# Mutating a minibinder against a regulator of cell morphogenesis and NO signaling

The target, a regulator of cell morphogenesis and NO signaling from Pseudomonadota (possibly one domain of it): MHPLVTELIQKWQKIPDSNLIDHILVRYHEKHRLQLVQLIALSERVEVVHAKHPLCPTGLTQHLKCMEQDLISHMLKEENILFPMIRSGWKDMALATIRMMMYEHEQHNESLDTLLLLTHELSLPKDACQIWLKLYEGIQELYKDLVEHIALENSILFNY

The starting design, a 77-residue minibinder: DDDDDEEVEKLAELIEEMADNIIKRNGGKNEEVIERKTAAMISLLRSGVDPQDVFLLFSLLENDEDLDFWFRYIRSR

The site is a helical surface that the binder meets with helices 1 and 3. On helix 1, binder residues E7, K10, L11 and L14 gather around the target's W90, with L14 also reaching its M85. Further along, the binder's M18 rests on target I81 and P84, and its I22 on target N80. Binder R25 forms a salt bridge with target E79 and a hydrogen bond with target N80, while lying near the similarly charged target R33.

On helix 3, binder residues P51, Q52, F55, L56 and L60 cover the target's M85, M93, A96 and M100. Q52 also hydrogen bonds to the target backbone at D92 and A96.

Every structure and outcome here is a computed view of the interface, and none is a laboratory measurement. Each round mutates the best design so far, the template, and is judged against it.

## Round 1: position 10

Carrying K to V at position 10, the binder is predicted to bind worse than the template, which we keep. In helix 1, the lysine lies against the target's W90, and the variant cannot be placed on the target with confidence. Valine is short and branches at the beta carbon, so it may both lose reach and sit less comfortably in a helix.

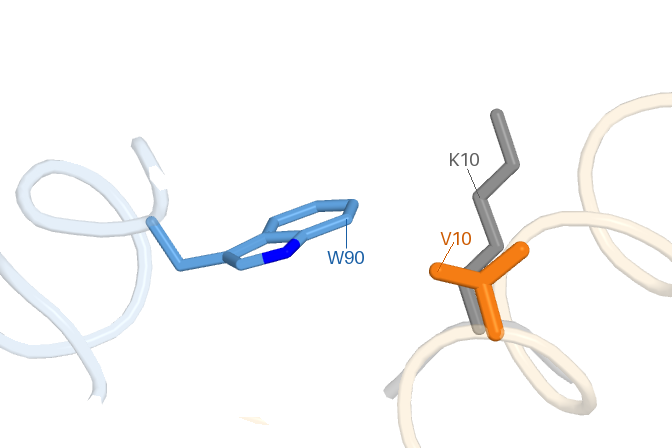
K to V at position 10 beside target W90, with the old side chain in gray, the new one in orange and the target in blue. The close-ups each come from a single predicted structure, whose polar contacts are dashed; the text counts only contacts that most of the models share.

## Round 2: positions 7 and 14

With E to K at position 7 and L to F at position 14, predicted binding goes up, and both mutations enter the template. On helix 1, F14 keeps the leucine's contacts with target M85 and W90 and adds P84 and S88. Residue 7 shifts from the target's W90 to its M93. Elsewhere, binder E62 gains a hydrogen bond to target S73 and a salt bridge to target K77, while binder M18 leaves target I81.

A broad ring plausibly covers this largely nonpolar patch better than leucine, but the two mutations arrive together, so neither can take the credit alone.

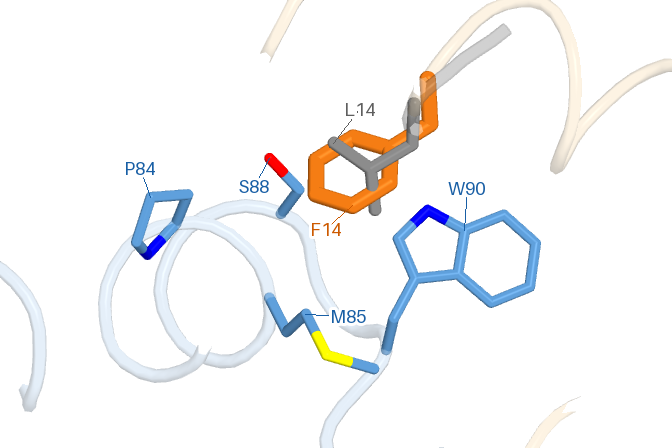
L to F at position 14, with target P84, M85, S88 and W90.

## Round 3: position 10

For the variant with K to R at position 10, binding is predicted to be about as strong as the template's, and the lysine stays. Arginine lies against the target's W90 just as lysine does. Binder M18 regains target I81, and binder E62 loses its salt bridge to target K77. Both side chains are long, positive and comfortable in a helix, which may explain why this exchange is tolerated where valine is not.

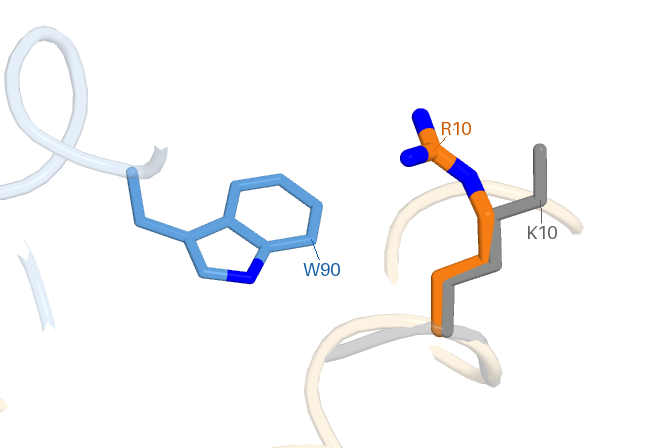
K to R at position 10, with target W90.

## Round 4: position 22

Carrying I to F at position 22, the binder is expected to bind less well than the template, so isoleucine remains. Either side chain reaches from helix 1 to the target's N80, and the ring finds no new partner. The salt bridge from binder E62 to target K77 is also lost. Extra bulk beside a small polar residue may be awkward, though the contacts say little about why.

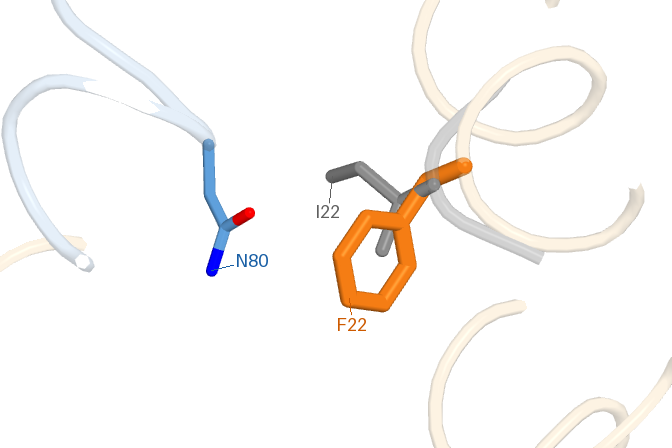
I to F at position 22, with target N80.

## Round 5: positions 14 and 22

With F to T at position 14 and I to W at position 22, predicted binding drops sharply, and the template stands. No reliable arrangement of the complex emerges. Threonine is probably too small to span the target's P84, M85, S88 and W90, while tryptophan puts still more bulk beside target N80. Either could be responsible.

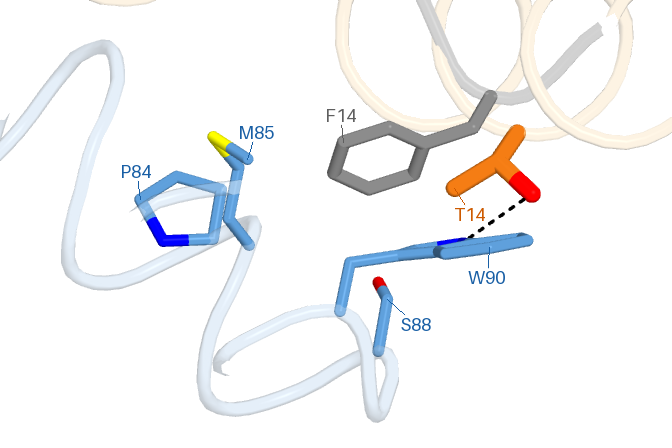
F to T at position 14, with target P84, M85, S88 and W90.

## Round 6: positions 11 and 14

The variant with L to V at position 11 and F to Y at position 14 is predicted to bind far less strongly than the template and is set aside. Its position on the target is uncertain, so we can only reason from the old contacts. Valine shortens a side chain that touches target W90, and tyrosine brings a hydroxyl to the patch around target P84 and M85. A buried hydroxyl without a partner is costly, but this pair does not tell us which change matters.

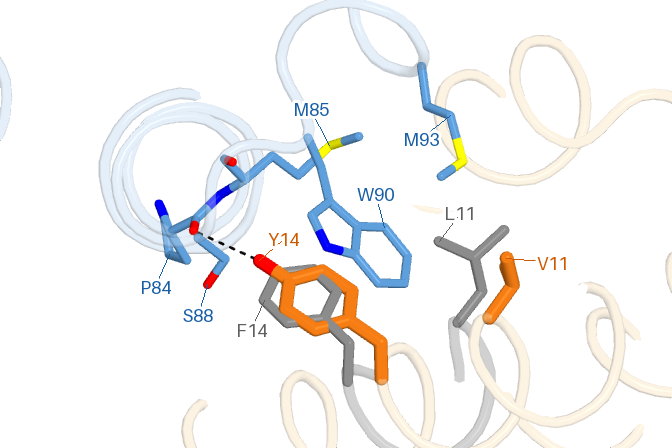
F to Y at position 14 and L to V at position 11, with target P84, M85, S88, W90 and M93.

## Round 7: position 18

Carrying M to L at position 18, the binder is predicted to bind better, and it becomes the template. Leucine rests on the target's P84, as methionine does. Across on helix 3, binder Q52 adds a hydrogen bond to the backbone of target L95. Leucine is less flexible than methionine and may present a better defined surface to the proline ring.

The salt bridge from binder E62 to target K77 disappears here too, so its loss alone is unlikely to explain round 4.

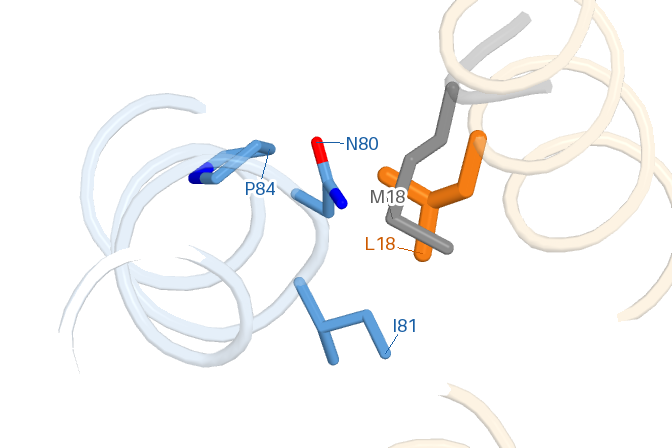
M to L at position 18, with target N80, I81 and P84.

## Round 8: positions 14 and 56

With F to W at position 14 and L to W at position 56, computed binding falls a long way, and neither mutation is kept. The complex cannot be modelled convincingly. In the template, F14 covers the target's P84, M85, S88 and W90, and L56 on helix 3 meets its A96 and M100. An indole at either place might hold the two surfaces apart.

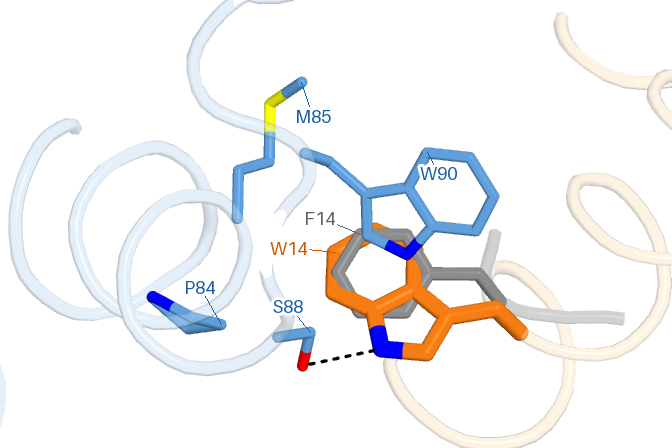
F to W at position 14, with target P84, M85, S88 and W90.

## Round 9: position 70

The variant with W to L at position 70 is predicted to bind more strongly than the template and replaces it. This residue is on helix 4 and makes no consistent contact with the target in either form. The one addition is a contact between binder S59 and target I81. The smaller side chain may let the binder's helices settle differently, but the contacts do not establish a cause.

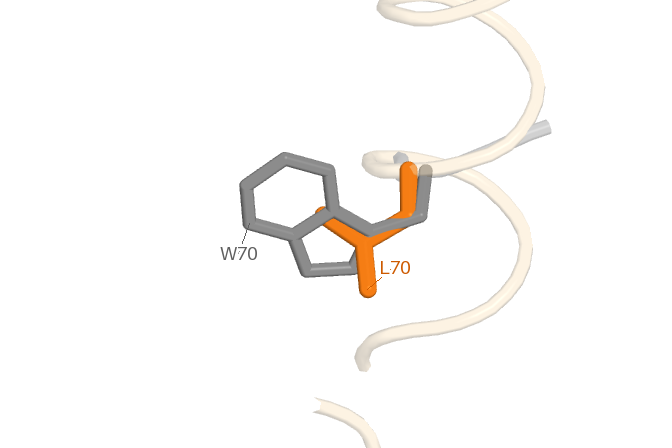
W to L at position 70, with no target residue near enough to draw.

## Round 10: position 56

Carrying L to Y at position 56, the binder is predicted to bind worse, so the template keeps its leucine. Tyrosine meets the same target residues, A96 and M100, but binder Q52 loses its hydrogen bond to the backbone of target L95. A large ring may nudge helix 3 out of place, which would also be consistent with the tryptophan in round 8.

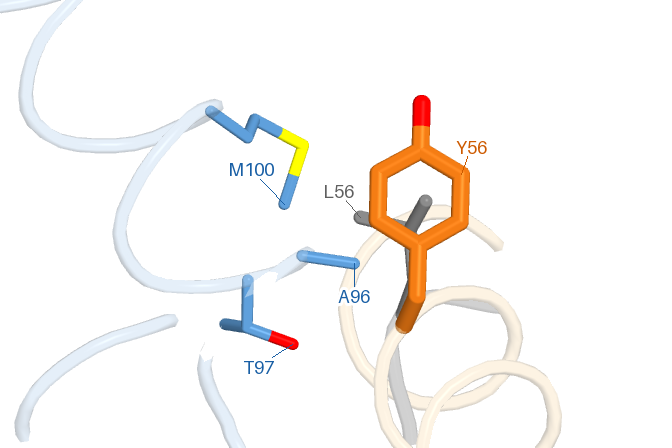
L to Y at position 56, with target A96, T97 and M100.

## Round 11: positions 11 and 55

With L to E at position 11 and F to T at position 55, predicted binding goes down steeply, and both are discarded. E11 still touches the target's W90 and M93, but now sets a carboxylate against nonpolar side chains. On helix 3, T55 keeps target M85 and trades the ring's contact with target M93 for a hydrogen bond to that residue's backbone.

Binder I15 picks up target M93 and binder L18 picks up target I81. However, binder K7 leaves M93, and binder Q52 loses its bonds to the target backbone at D92 and L95. The likely lesson is that new contacts do not compensate for making this hydrophobic center polar, although the two mutations cannot be separated.

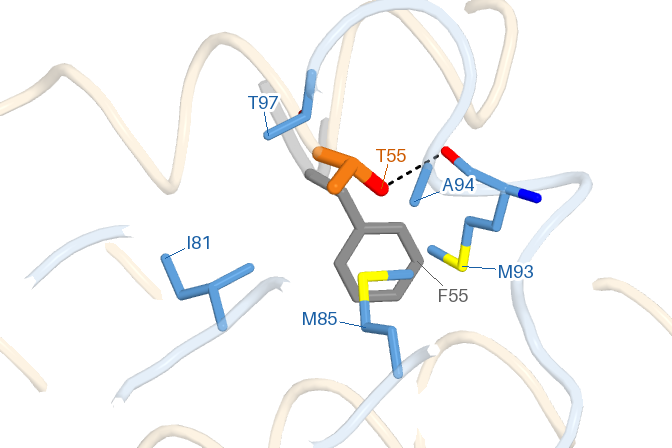
F to T at position 55, with target I81, M85, M93, A94 and T97.

## Round 12: position 59

For S to I at position 59, the variant is expected to bind about as strongly as the template, which stays unchanged. The serine on helix 3 touches target K77 and I81, and isoleucine keeps these and extends to target M100. There is apparently room for a larger side chain here, but little to gain from this one.

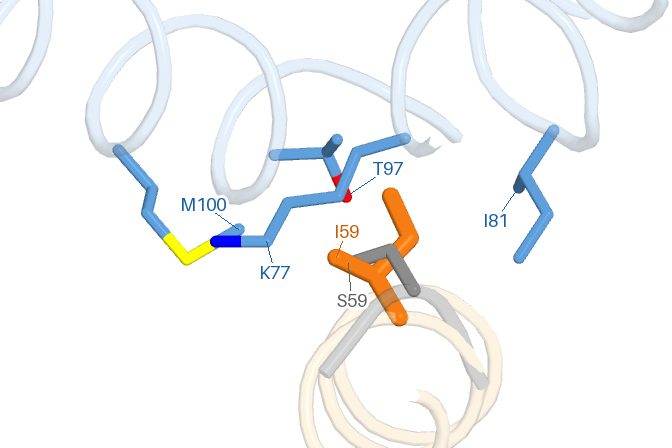
S to I at position 59, with target K77, I81, T97 and M100.

## Round 13: positions 58 and 62

Carrying F to D at position 58 and E to Q at position 62, the binder is predicted to bind worse, and the template is retained. On helix 3, aspartate takes the ring's place against target I81. In the following loop, E62 only grazes target S73, whereas Q62 lies against target K77. Binder L56 gains a backbone hydrogen bond with target T97, and binder S59 loses target I81. A charge is probably a poor partner for isoleucine, but the loop mutation may also contribute.

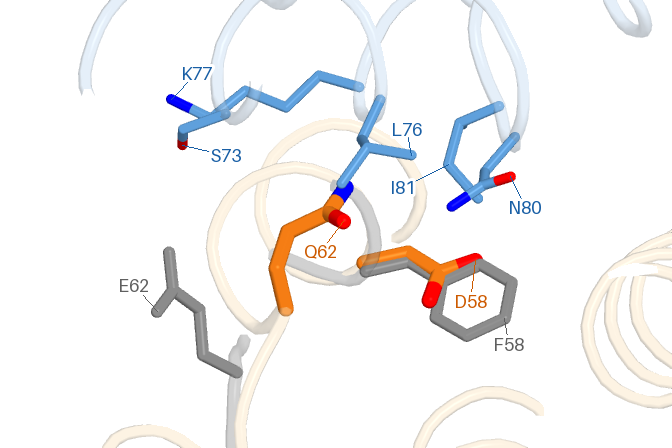
E to Q at position 62 and F to D at position 58, with target S73, L76, K77, N80 and I81.

## Round 14: position 67

With L to F at position 67, predicted binding rises, and the mutation joins the template. Neither side chain at this helix 4 position touches the target reliably. The interface actually sheds contacts, as binder K10, S59 and L60 part from target W90, I81 and M100, respectively. That does not explain the gain, which might come from packing within the binder.

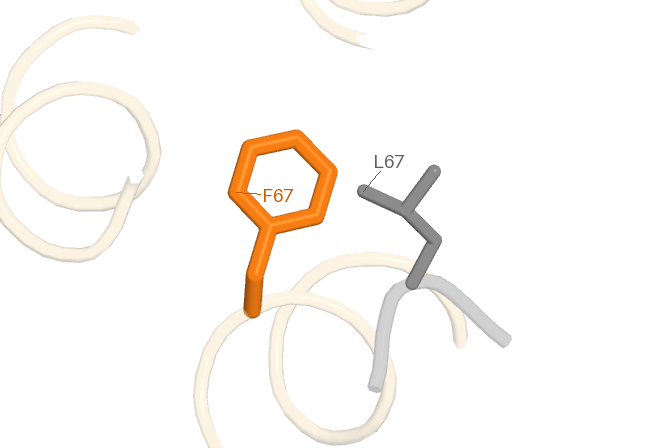
L to F at position 67, with the old binder overlaid on the new pose and no target residue near enough to draw.

## Round 15: position 58

The variant with F to Y at position 58 is predicted to bind much less strongly than the template, so phenylalanine stays. Both rings sit against the target's I81, and no other contact changes, leaving the size of the drop unexplained. The only chemical difference is a hydroxyl. Together with the aspartate in round 13, this suggests that the position dislikes polar groups.

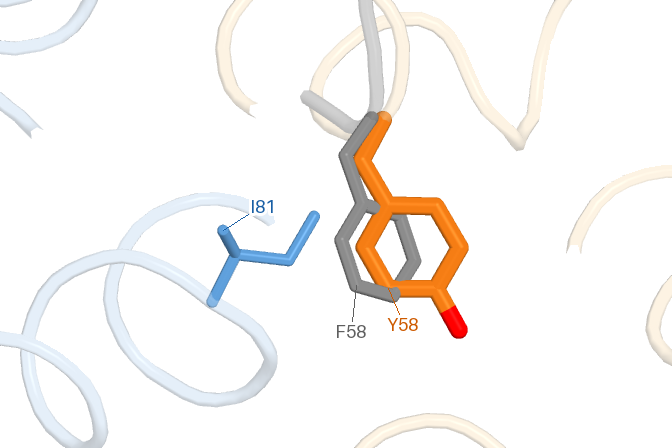
F to Y at position 58, with target I81.

## Round 16: position 18

Carrying L to Y at position 18, the binder is computed to bind far worse, and we keep the leucine. Tyrosine still meets the target's P84, but binder F14, one helical turn away, loses target S88. A space that accepts methionine and suits leucine may be too tight for a rigid ring, which could displace its neighbor.

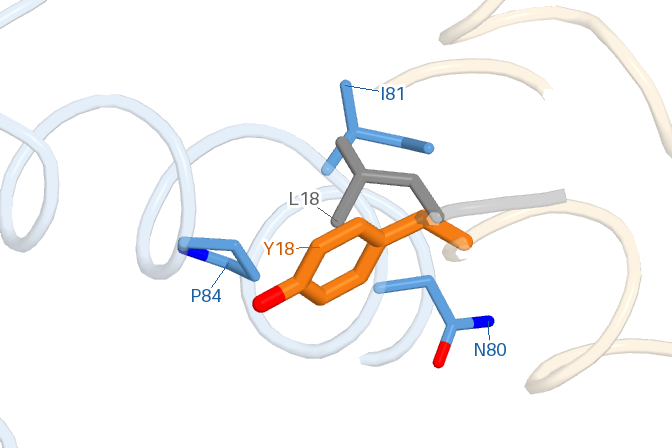
L to Y at position 18, with target N80, I81 and P84.

## Round 17: position 52

With Q to N at position 52, predicted binding improves, and the mutation is carried forward. Near the start of helix 3, asparagine keeps the hydrogen bonds to the target backbone at D92, L95 and A96, along with the contact with target M93. It gives up only the glutamine's packing against L95. Being one methylene shorter, it may make those bonds with less flexibility to lose.

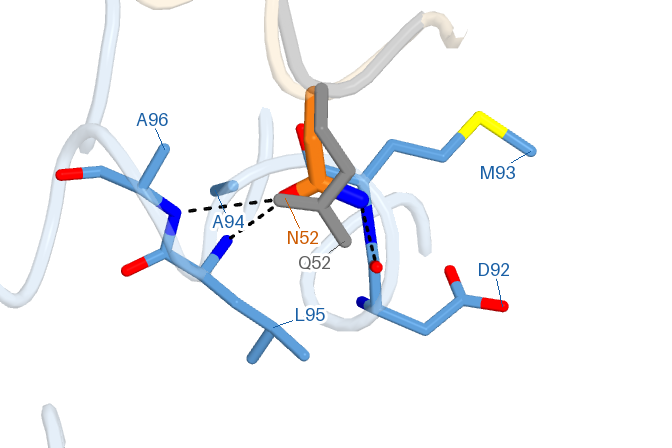
Q to N at position 52, with target D92, M93, A94, L95 and A96.

## The final design

The best design overall comes from round 17: DDDDDEKVEKLAEFIEELADNIIKRNGGKNEEVIERKTAAMISLLRSGVDPNDVFLLFSLLENDEDFDFLFRYIRSR

It differs from the start by K7, F14, L18, N52, F67 and L70. It is predicted to bind far better than the starting design, and its interface is modelled with confidence.

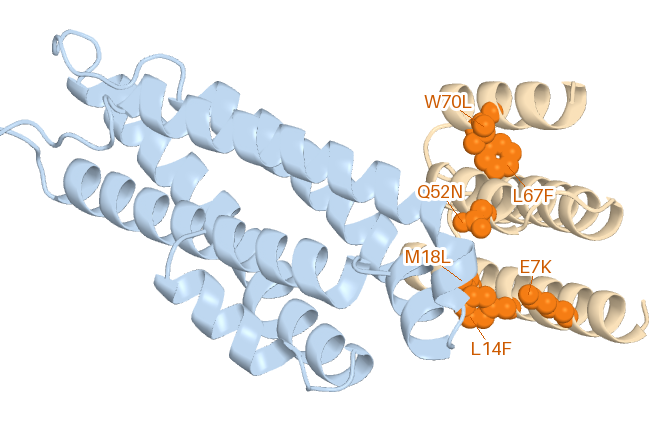
The whole final complex, with the target in pale blue, the binder in pale orange and the side chains that differ from the start as orange spheres.

## What this target wants

The predictions favor closely fitted nonpolar side chains at the center of the site. On binder helix 1, that means L11 against target W90 and M93, F14 across target P84, M85, S88 and W90, and L18 on target P84. On helix 3, it means P51 on target M93, F55 on target M85, L56 on target A96 and M100, and F58 on target I81. The evidence at positions 11, 14 and 55 comes only from paired mutations.

Around that center, they favor a short amide at binder position 52 to bond with the target backbone, and isoleucine over an aromatic at position 22. Binder position 10 accepts lysine or arginine, and position 59 serine or isoleucine. Binder R25 retains its bonds to target E79 and N80, though it is never tested. Away from the site, F67 and L70 each improve predicted binding, so the binder's own packing deserves attention.

What the predictions disfavor is valine at binder position 10, large rings at 18, 22 and 56, and even an added hydroxyl at 58. Variants that put charged or small polar residues into the hydrophobic center also fare poorly, even when they pick up new contacts.